# Side-chain substitutions in a minibinder against a head vertex assembly chaperone

The target, a head vertex assembly chaperone from unclassified Caudoviricetes: MNLETFEETIHDQLTRLGGEVVSTVKPETRGYTVKLSVDSDMYDVTKFYTESDVATYSPQLVRAQVTNLYKALCQKVLDRNVGEGVLCLM

The starting design, an 81-residue minibinder: SSNFRARFPRMTTEEVLREGREFLRRLREAVREGNTELAEEAQELLEALEAYIIREQKAGRDTSELLSLFEAVLMGRERLQ

Backbone model:
Amino acid sequence: MNLETFEETIHDQLTRLGGEVVSTVKPETRGYTVKLSVDSDMYDVTKFYTESDVATYSPQLVRAQVTNLYKALCQKVLDRNVGEGVLCLM
Amino acid sequence: SSNFRARFPRMTTEEVLREGREFLRRLREAVREGNTELAEEAQELLEALEAYIIREQKAGRDTSELLSLFEAVLMGRERLQ
Repeated sequence: MNLETFEETIHDQLTRLGGEVVSTVKPETRGYTVKLSVDSDMYDVTKFYTESDVATYSPQLVRAQVTNLYKALCQKVLDRNVGEGVLCLM
Repeated sequence: SSNFRARFPRMTTEEVLREGREFLRRLREAVREGNTELAEEAQELLEALEAYIIREQKAGRDTSELLSLFEAVLMGRERLQ
């Protein structure tokens, strides 16, 4: 897919998953770093995509990868807030 | 506790689907029982399946059934947590 479709795919999936998760897609020398974050970057997760990955991956695969990253972010928040009750991005 | 990551690269899509669907059956039963024991194995399966799907997409092969399986396993793992 092209970069615009890639960014839209990520954003739309995060909207469906809910929460106040912000995505950024940062250009690098040979690809893009995707970052999901909450609490003004207090918690984040990242995944690197090469130019080839963006060009060749289906939207369905990228949506599944974003869902997996989202769950990893939620787990990170839960791990850091043990004893404060259940704080989940979902 | 099979090593999905080591085995999947040597398997056909039909073999991967068969094993993944068998695991999905076990995972759905675990969800109904509230049993979280499969969570780590589900994560290993998701990683092996993702790598397999990426390889197949770059080769231009159809990954529709593999992606459906991946999504089902992901949803099942979510419900364990």

The site runs from the target's helical Asp53, through a loop carrying Tyr57 and Ser58, to a helical stretch from Gln60 to Lys71. Binder helix 3 meets target Asp53, the loop, Leu61 and Gln65, while helix 4 lies along the helical stretch.

All structures and binding effects here are computed, not measured. Each trial makes one substitution in the reference, the best design so far, which is initially the starting design.

## Trial 1: L74F

Binder Leu74, on helix 4, rests against target Thr67. Relative to the reference, L74F is predicted to weaken the association. The variant cannot be placed reliably on the target, but one possibility is that a rigid aromatic ring fits this spot less well than a branched aliphatic chain. Leucine stays.

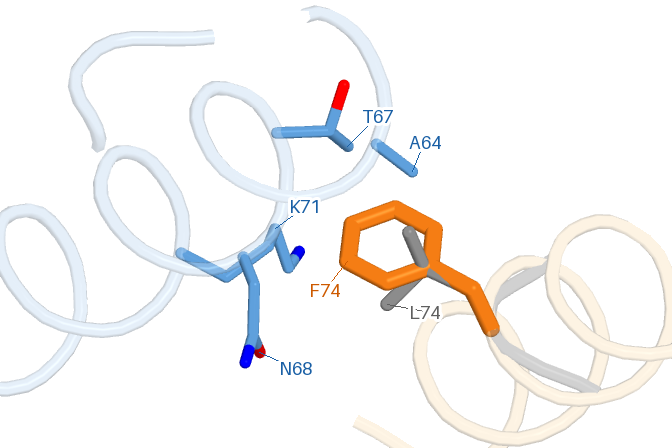
L74F overlaid on the reference pose, with the old side chain gray, the new one orange, and target Ala64, Thr67, Asn68 and Lys71 blue. The close-ups each come from a single predicted structure, whose polar contacts are dashed; the discussion ignores those that don't recur across predictions.

## Trial 2: E50W

Binder Glu50, on helix 3, hydrogen-bonds to target Gln65. The E50W variant's predicted grip is far looser than before, and no dependable pose emerges. Tryptophan cannot accept a hydrogen bond as a carboxylate does, which may explain the loss. Glutamate is kept.

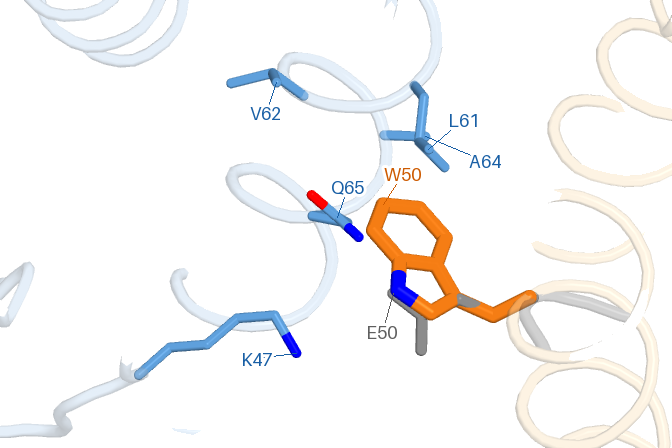
E50W overlaid on the reference pose, near target Lys47, Leu61 and Gln65.

## Trial 3: L67F

Binder Leu67, on helix 4, lies against target Gln60 and Leu61. The computed verdict on L67F is a probable large impairment. Its contacts are unresolved, though the ring may be too bulky for the space leucine fills. The reference stands.

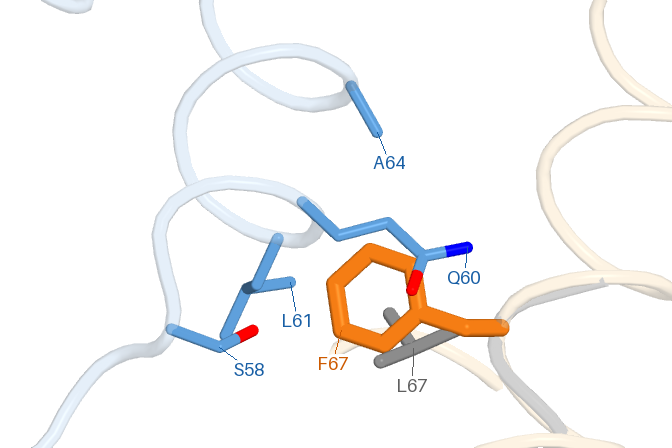
L67F overlaid on the reference pose, near target Gln60, Leu61 and Ala64.

## Trial 4: E71Y

Binder Glu71, on helix 4, forms a hydrogen bond with target Gln60. After E71Y, the binder is expected to hold on more loosely than the reference does, in an uncertain orientation. Tyrosine can hydrogen-bond too, but its ring probably puts the polar group in a different place. Glu71 remains.

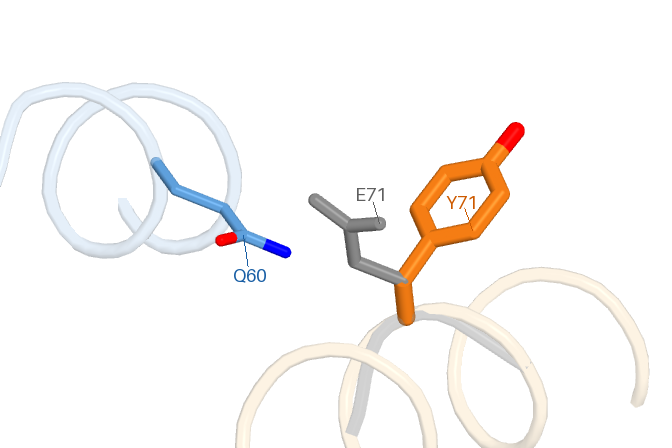
E71Y overlaid on the reference pose, beside target Gln60.

## Trial 5: L67Q

L67Q puts a polar amide where binder Leu67 touches target Gln60 and Leu61. Relative to the reference, it weakens the modelled association and is dropped. No trustworthy pose results. Glutamine is close to leucine in size, so the likely cost is lost nonpolar contact with target Leu61.

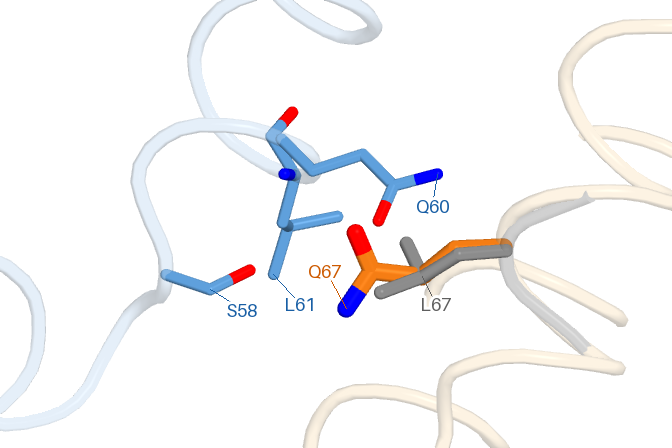
L67Q overlaid on the reference pose, near target Ser58, Gln60 and Leu61.

## Trial 6: E50R

E50R reverses the charge of binder Glu50, the hydrogen-bond partner of target Gln65. The variant's computed grip is far looser than before, with no well-defined placement. Arginine donates hydrogen bonds where glutamate accepts them, and nearby target Lys47 may repel it. The reference is unchanged.

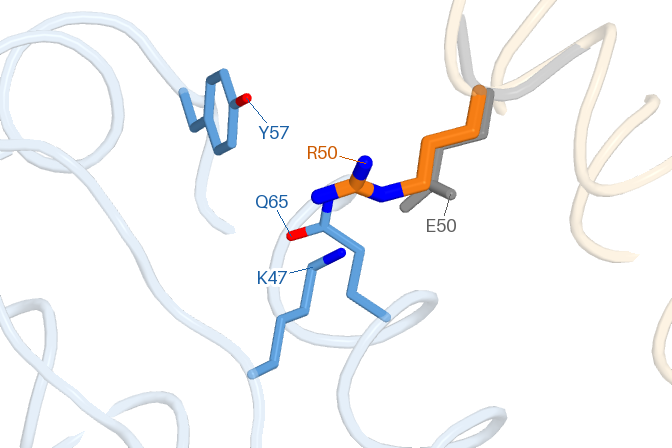
E50R overlaid on the reference pose, near target Lys47, Tyr57 and Gln65.

## Trial 7: E78Q

Binder Glu78, on helix 4, leans on target Lys71. For E78Q, the prediction is a probable impairment, so glutamate stays. The bound geometry is uncertain. Glutamine keeps the shape but removes the charge, perhaps giving up some attraction to the lysine without adding contact surface.

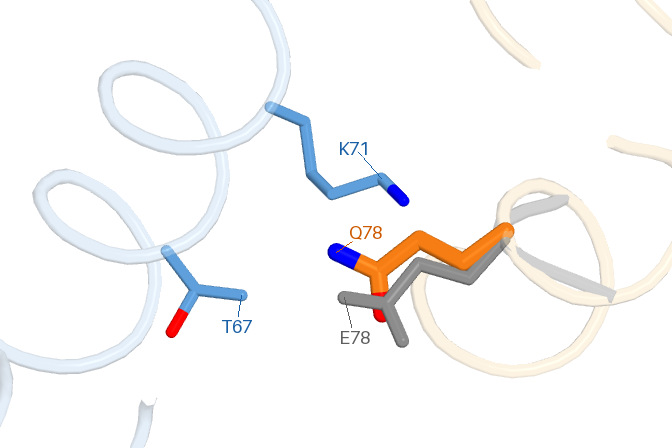
E78Q overlaid on the reference pose, near target Thr67 and Lys71.

## Trial 8: E78M

E78M places a flexible, nonpolar chain where binder Glu78 meets target Lys71. After this substitution, the binder is predicted to hold on more loosely than the reference does. No reliable pose shows why; methionine may pack too poorly to repay the lost charge. It is not kept.

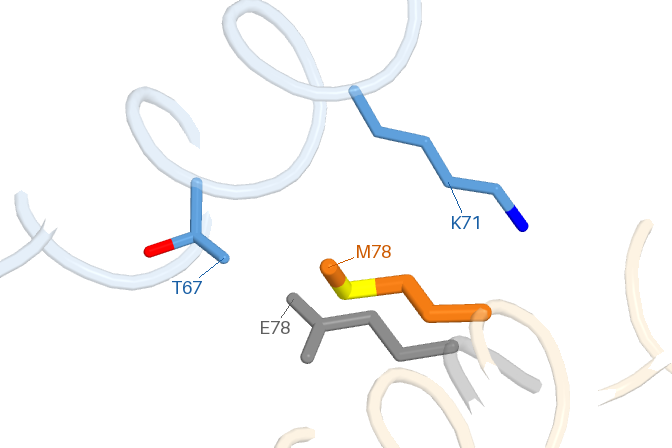
E78M with target Thr67 and Lys71.

## Trial 9: E78W

E78W replaces the same binder glutamate, next to target Lys71, with a broad indole ring. Relative to the reference, it greatly strengthens the predicted association, and the variant becomes the new reference.

Binder Trp78 lies against target Lys71. Binder Arg77 loses its hydrogen bond to target Asn68 and also comes against Lys71, bringing two positive charges close. Those shifts look unfavorable, so the gain plausibly comes from the ring, which offers the lysine a flat face that glutamate, glutamine and methionine all lack.

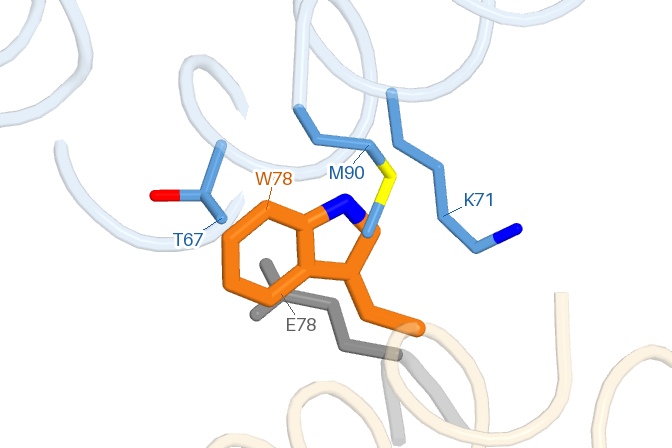
E78W with target Thr67, Lys71 and Met90.

## Trial 10: I54V

Binder Ile54, on helix 3, contacts Tyr57 in the target loop. The I54V variant's modelled grip is tighter than before, and the substitution joins E78W in the reference.

Valine, one carbon smaller, still touches target Tyr57. On helix 4, binder Trp78 gains a hydrogen bond to target Asn68 and contact with Ala72, while binder Arg77 leaves target Lys71. The smaller side chain may let the binder settle differently, seating the indole better and easing charge repulsion.

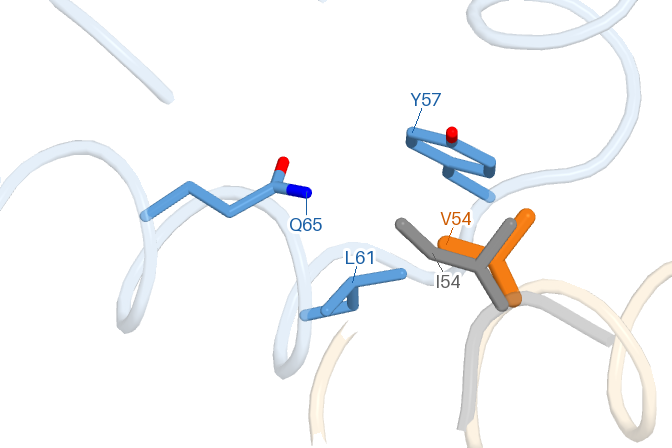
I54V with target Tyr57, Leu61 and Gln65.

## Trial 11: K58N

Binder Lys58, on helix 3, forms a salt bridge with target Asp53. K58N is computed to be a probable large impairment and yields no credible pose. Short, neutral asparagine cannot form that ion pair, a likely reason for the loss. Lysine is retained.

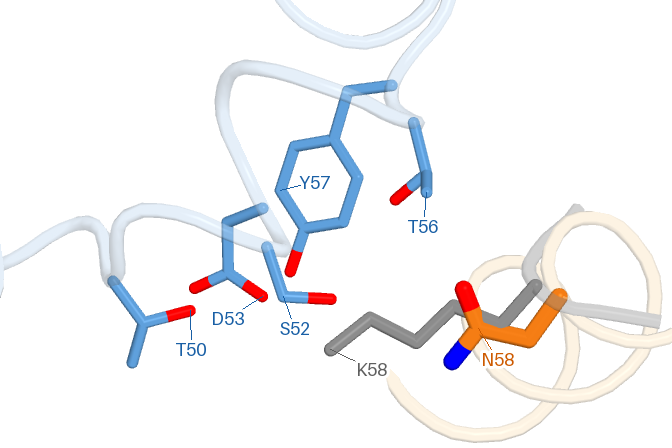
K58N overlaid on the reference pose, near target Asp53, Thr56 and Tyr57.

## Trial 12: L67Y

L67Y introduces a phenol ring where binder Leu67 meets target Gln60 and Leu61. After it, the binder is expected to hold on far more loosely than the reference does, and its position is unresolved. Both aromatics cost more here than glutamine, suggesting that bulk is tolerated even less than polarity. Leucine stays.

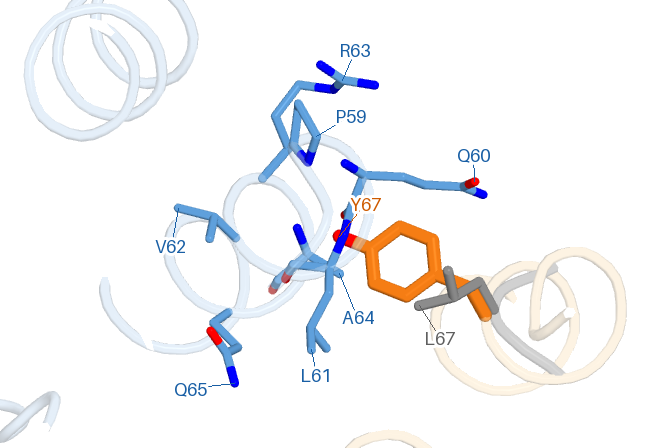
L67Y overlaid on the reference pose, near target Gln60, Leu61, Arg63 and Ala64.

## Trial 13: L74I

In the current reference, binder Leu74 touches target Thr67 and Asn68. Relative to that design, L74I strengthens the computed association and is carried forward.

Binder Ile74 keeps contact with target Asn68 and trades Thr67 for Ala64. Binder Phe70 now reaches target Leu61, and binder Lys58 adds close packing against target Asp53. Isoleucine has leucine's volume but branches nearer the backbone, a shape that seems to let both helices sit more snugly.

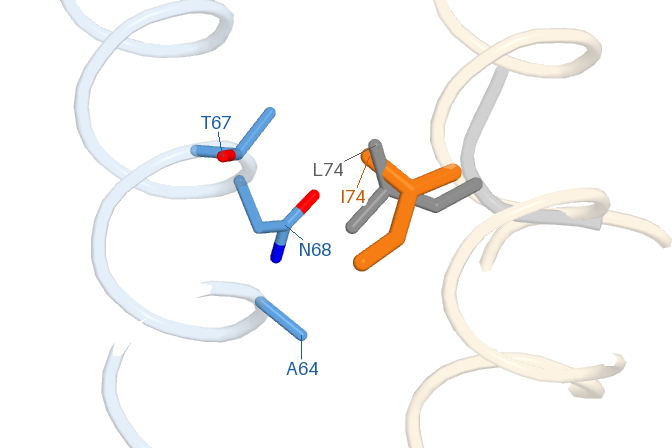
L74I with target Ala64, Thr67 and Asn68.

## Trial 14: V54R

Binder Val54 sits against target Tyr57. The V54R variant's predicted grip is far looser than before, and its contacts cannot be assigned with confidence. A long, charged chain probably fits badly in a spot that accommodates isoleucine and favors valine. Val54 remains.

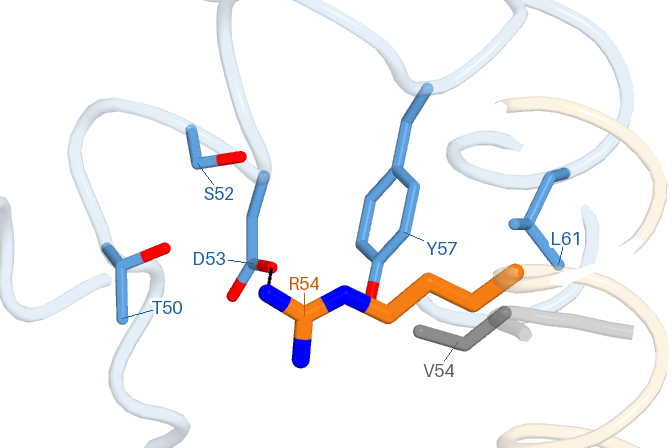
V54R with target Asp53, Tyr57 and Leu61.

## Trial 15: S68D

Binder Ser68, on helix 4, only grazes target Gln60. The prediction for S68D is a probable wash, so serine is kept. Aspartate does gain a hydrogen bond to Gln60, but the cost of stripping water from a carboxylate may cancel the benefit.

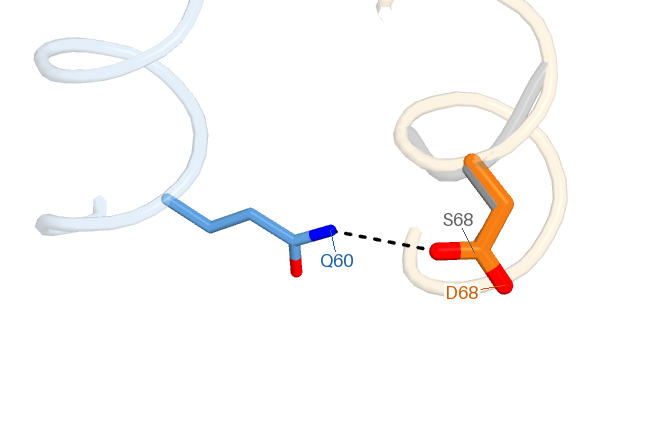
S68D with target Gln60.

## Trial 16: E50L

Binder Glu50 now has a salt bridge with target Lys47 as well as its hydrogen bond to Gln65. After E50L, the binder is predicted to hold on far more loosely than the reference does, without a settled pose. Leucine can make neither interaction. Aromatic, positive and aliphatic replacements all fare badly, which points to the carboxylate itself, and Glu50 stays.

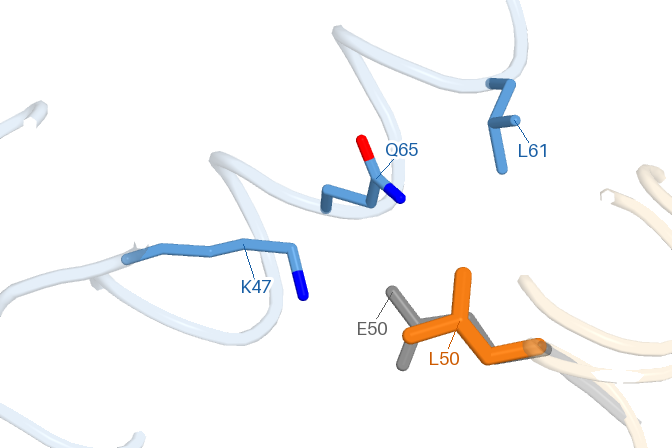
E50L overlaid on the reference pose, near target Lys47, Leu61 and Gln65.

## Trial 17: I74V

Binder Ile74 nestles against target Ala64 and Asn68. Relative to the reference, I74V greatly weakens the modelled association and is discarded.

Valine touches target Thr67 and Asn68 but misses Ala64. Binder Phe70 loses target Leu61, and binder Lys58 loses both its packing and its salt bridge with target Asp53. Branching near the backbone is apparently not enough without isoleucine's reach. The same trimming that helps at binder position 54 is costly here.

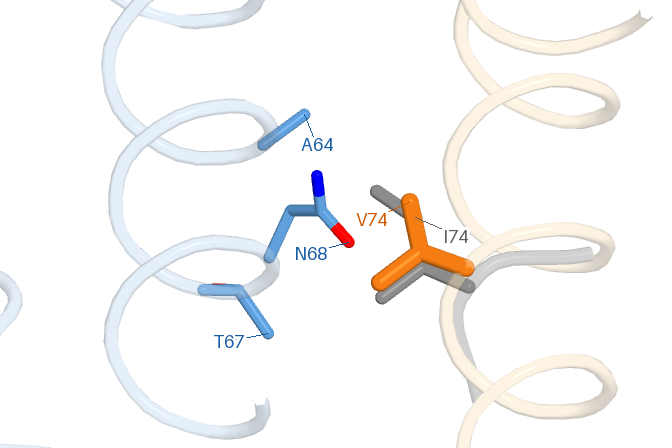
I74V with target Ala64, Thr67 and Asn68.

## Trial 18: Q81M

Binder Gln81, in the C-terminal loop, rests on target Gln75 and hydrogen-bonds to it. The Q81M variant's expected grip is looser than before, so glutamine is retained.

Methionine only brushes Gln75. Binder Trp78 gains contact with target Cys74 but loses Ala72 and the hydrogen bond to Asn68, while binder Phe70 parts from target Leu61. The amide may therefore help hold the end of helix 4 in place.

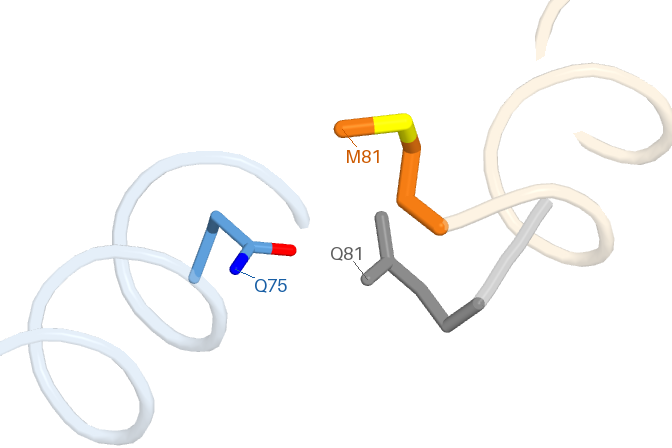
Q81M with target Gln75.

## The final design: I54V/L74I/E78W

The best design overall is I54V/L74I/E78W: SSNFRARFPRMTTEEVLREGREFLRRLREAVREGNTELAEEAQELLEALEAYIVREQKAGRDTSELLSLFEAVIMGRWRLQ

It is predicted to bind far better than the starting design, and its interface is modelled with confidence.

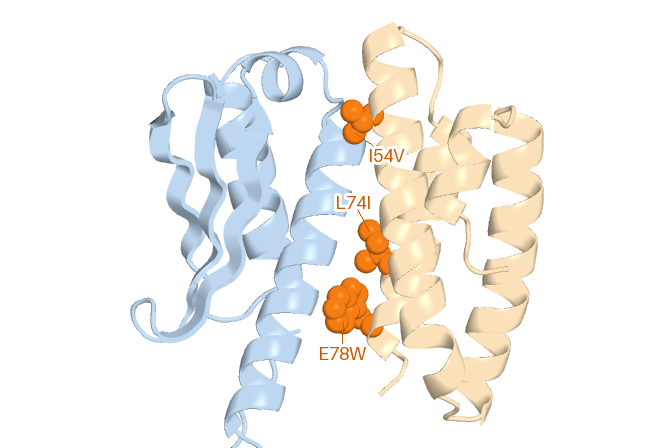
The whole final complex, with the target pale blue, the binder pale orange and the I54V/L74I/E78W side chains as orange spheres.

## What this target wants from a binder

The predictions favor closely fitted aliphatic side chains at the center: binder Val54 against target Tyr57, Leu67 against target Gln60 and Leu61, and Ile74 against target Ala64 and Asn68. Further along, they favor a broad aromatic, binder Trp78, which covers target Lys71, Ala72 and Gln75 and hydrogen-bonds to Asn68.

Around these, they favor matched polar partners: binder Glu50 for target Lys47 and Gln65, Lys58 for target Asp53, Glu71 for target Gln60, and Gln81 for target Gln75. Binder Ile53, Gln57 and Phe70 all contact target Leu61, and Gln57 also hydrogen-bonds to target Ser58, but these positions are untested.

On the binder, the predictions argue against removing those polar partners, and against aromatics or glutamine at 67, phenylalanine or valine at 74, arginine at 54, and glutamine or methionine at 78. An added hydrogen bond from position 68 brings no clear computed gain.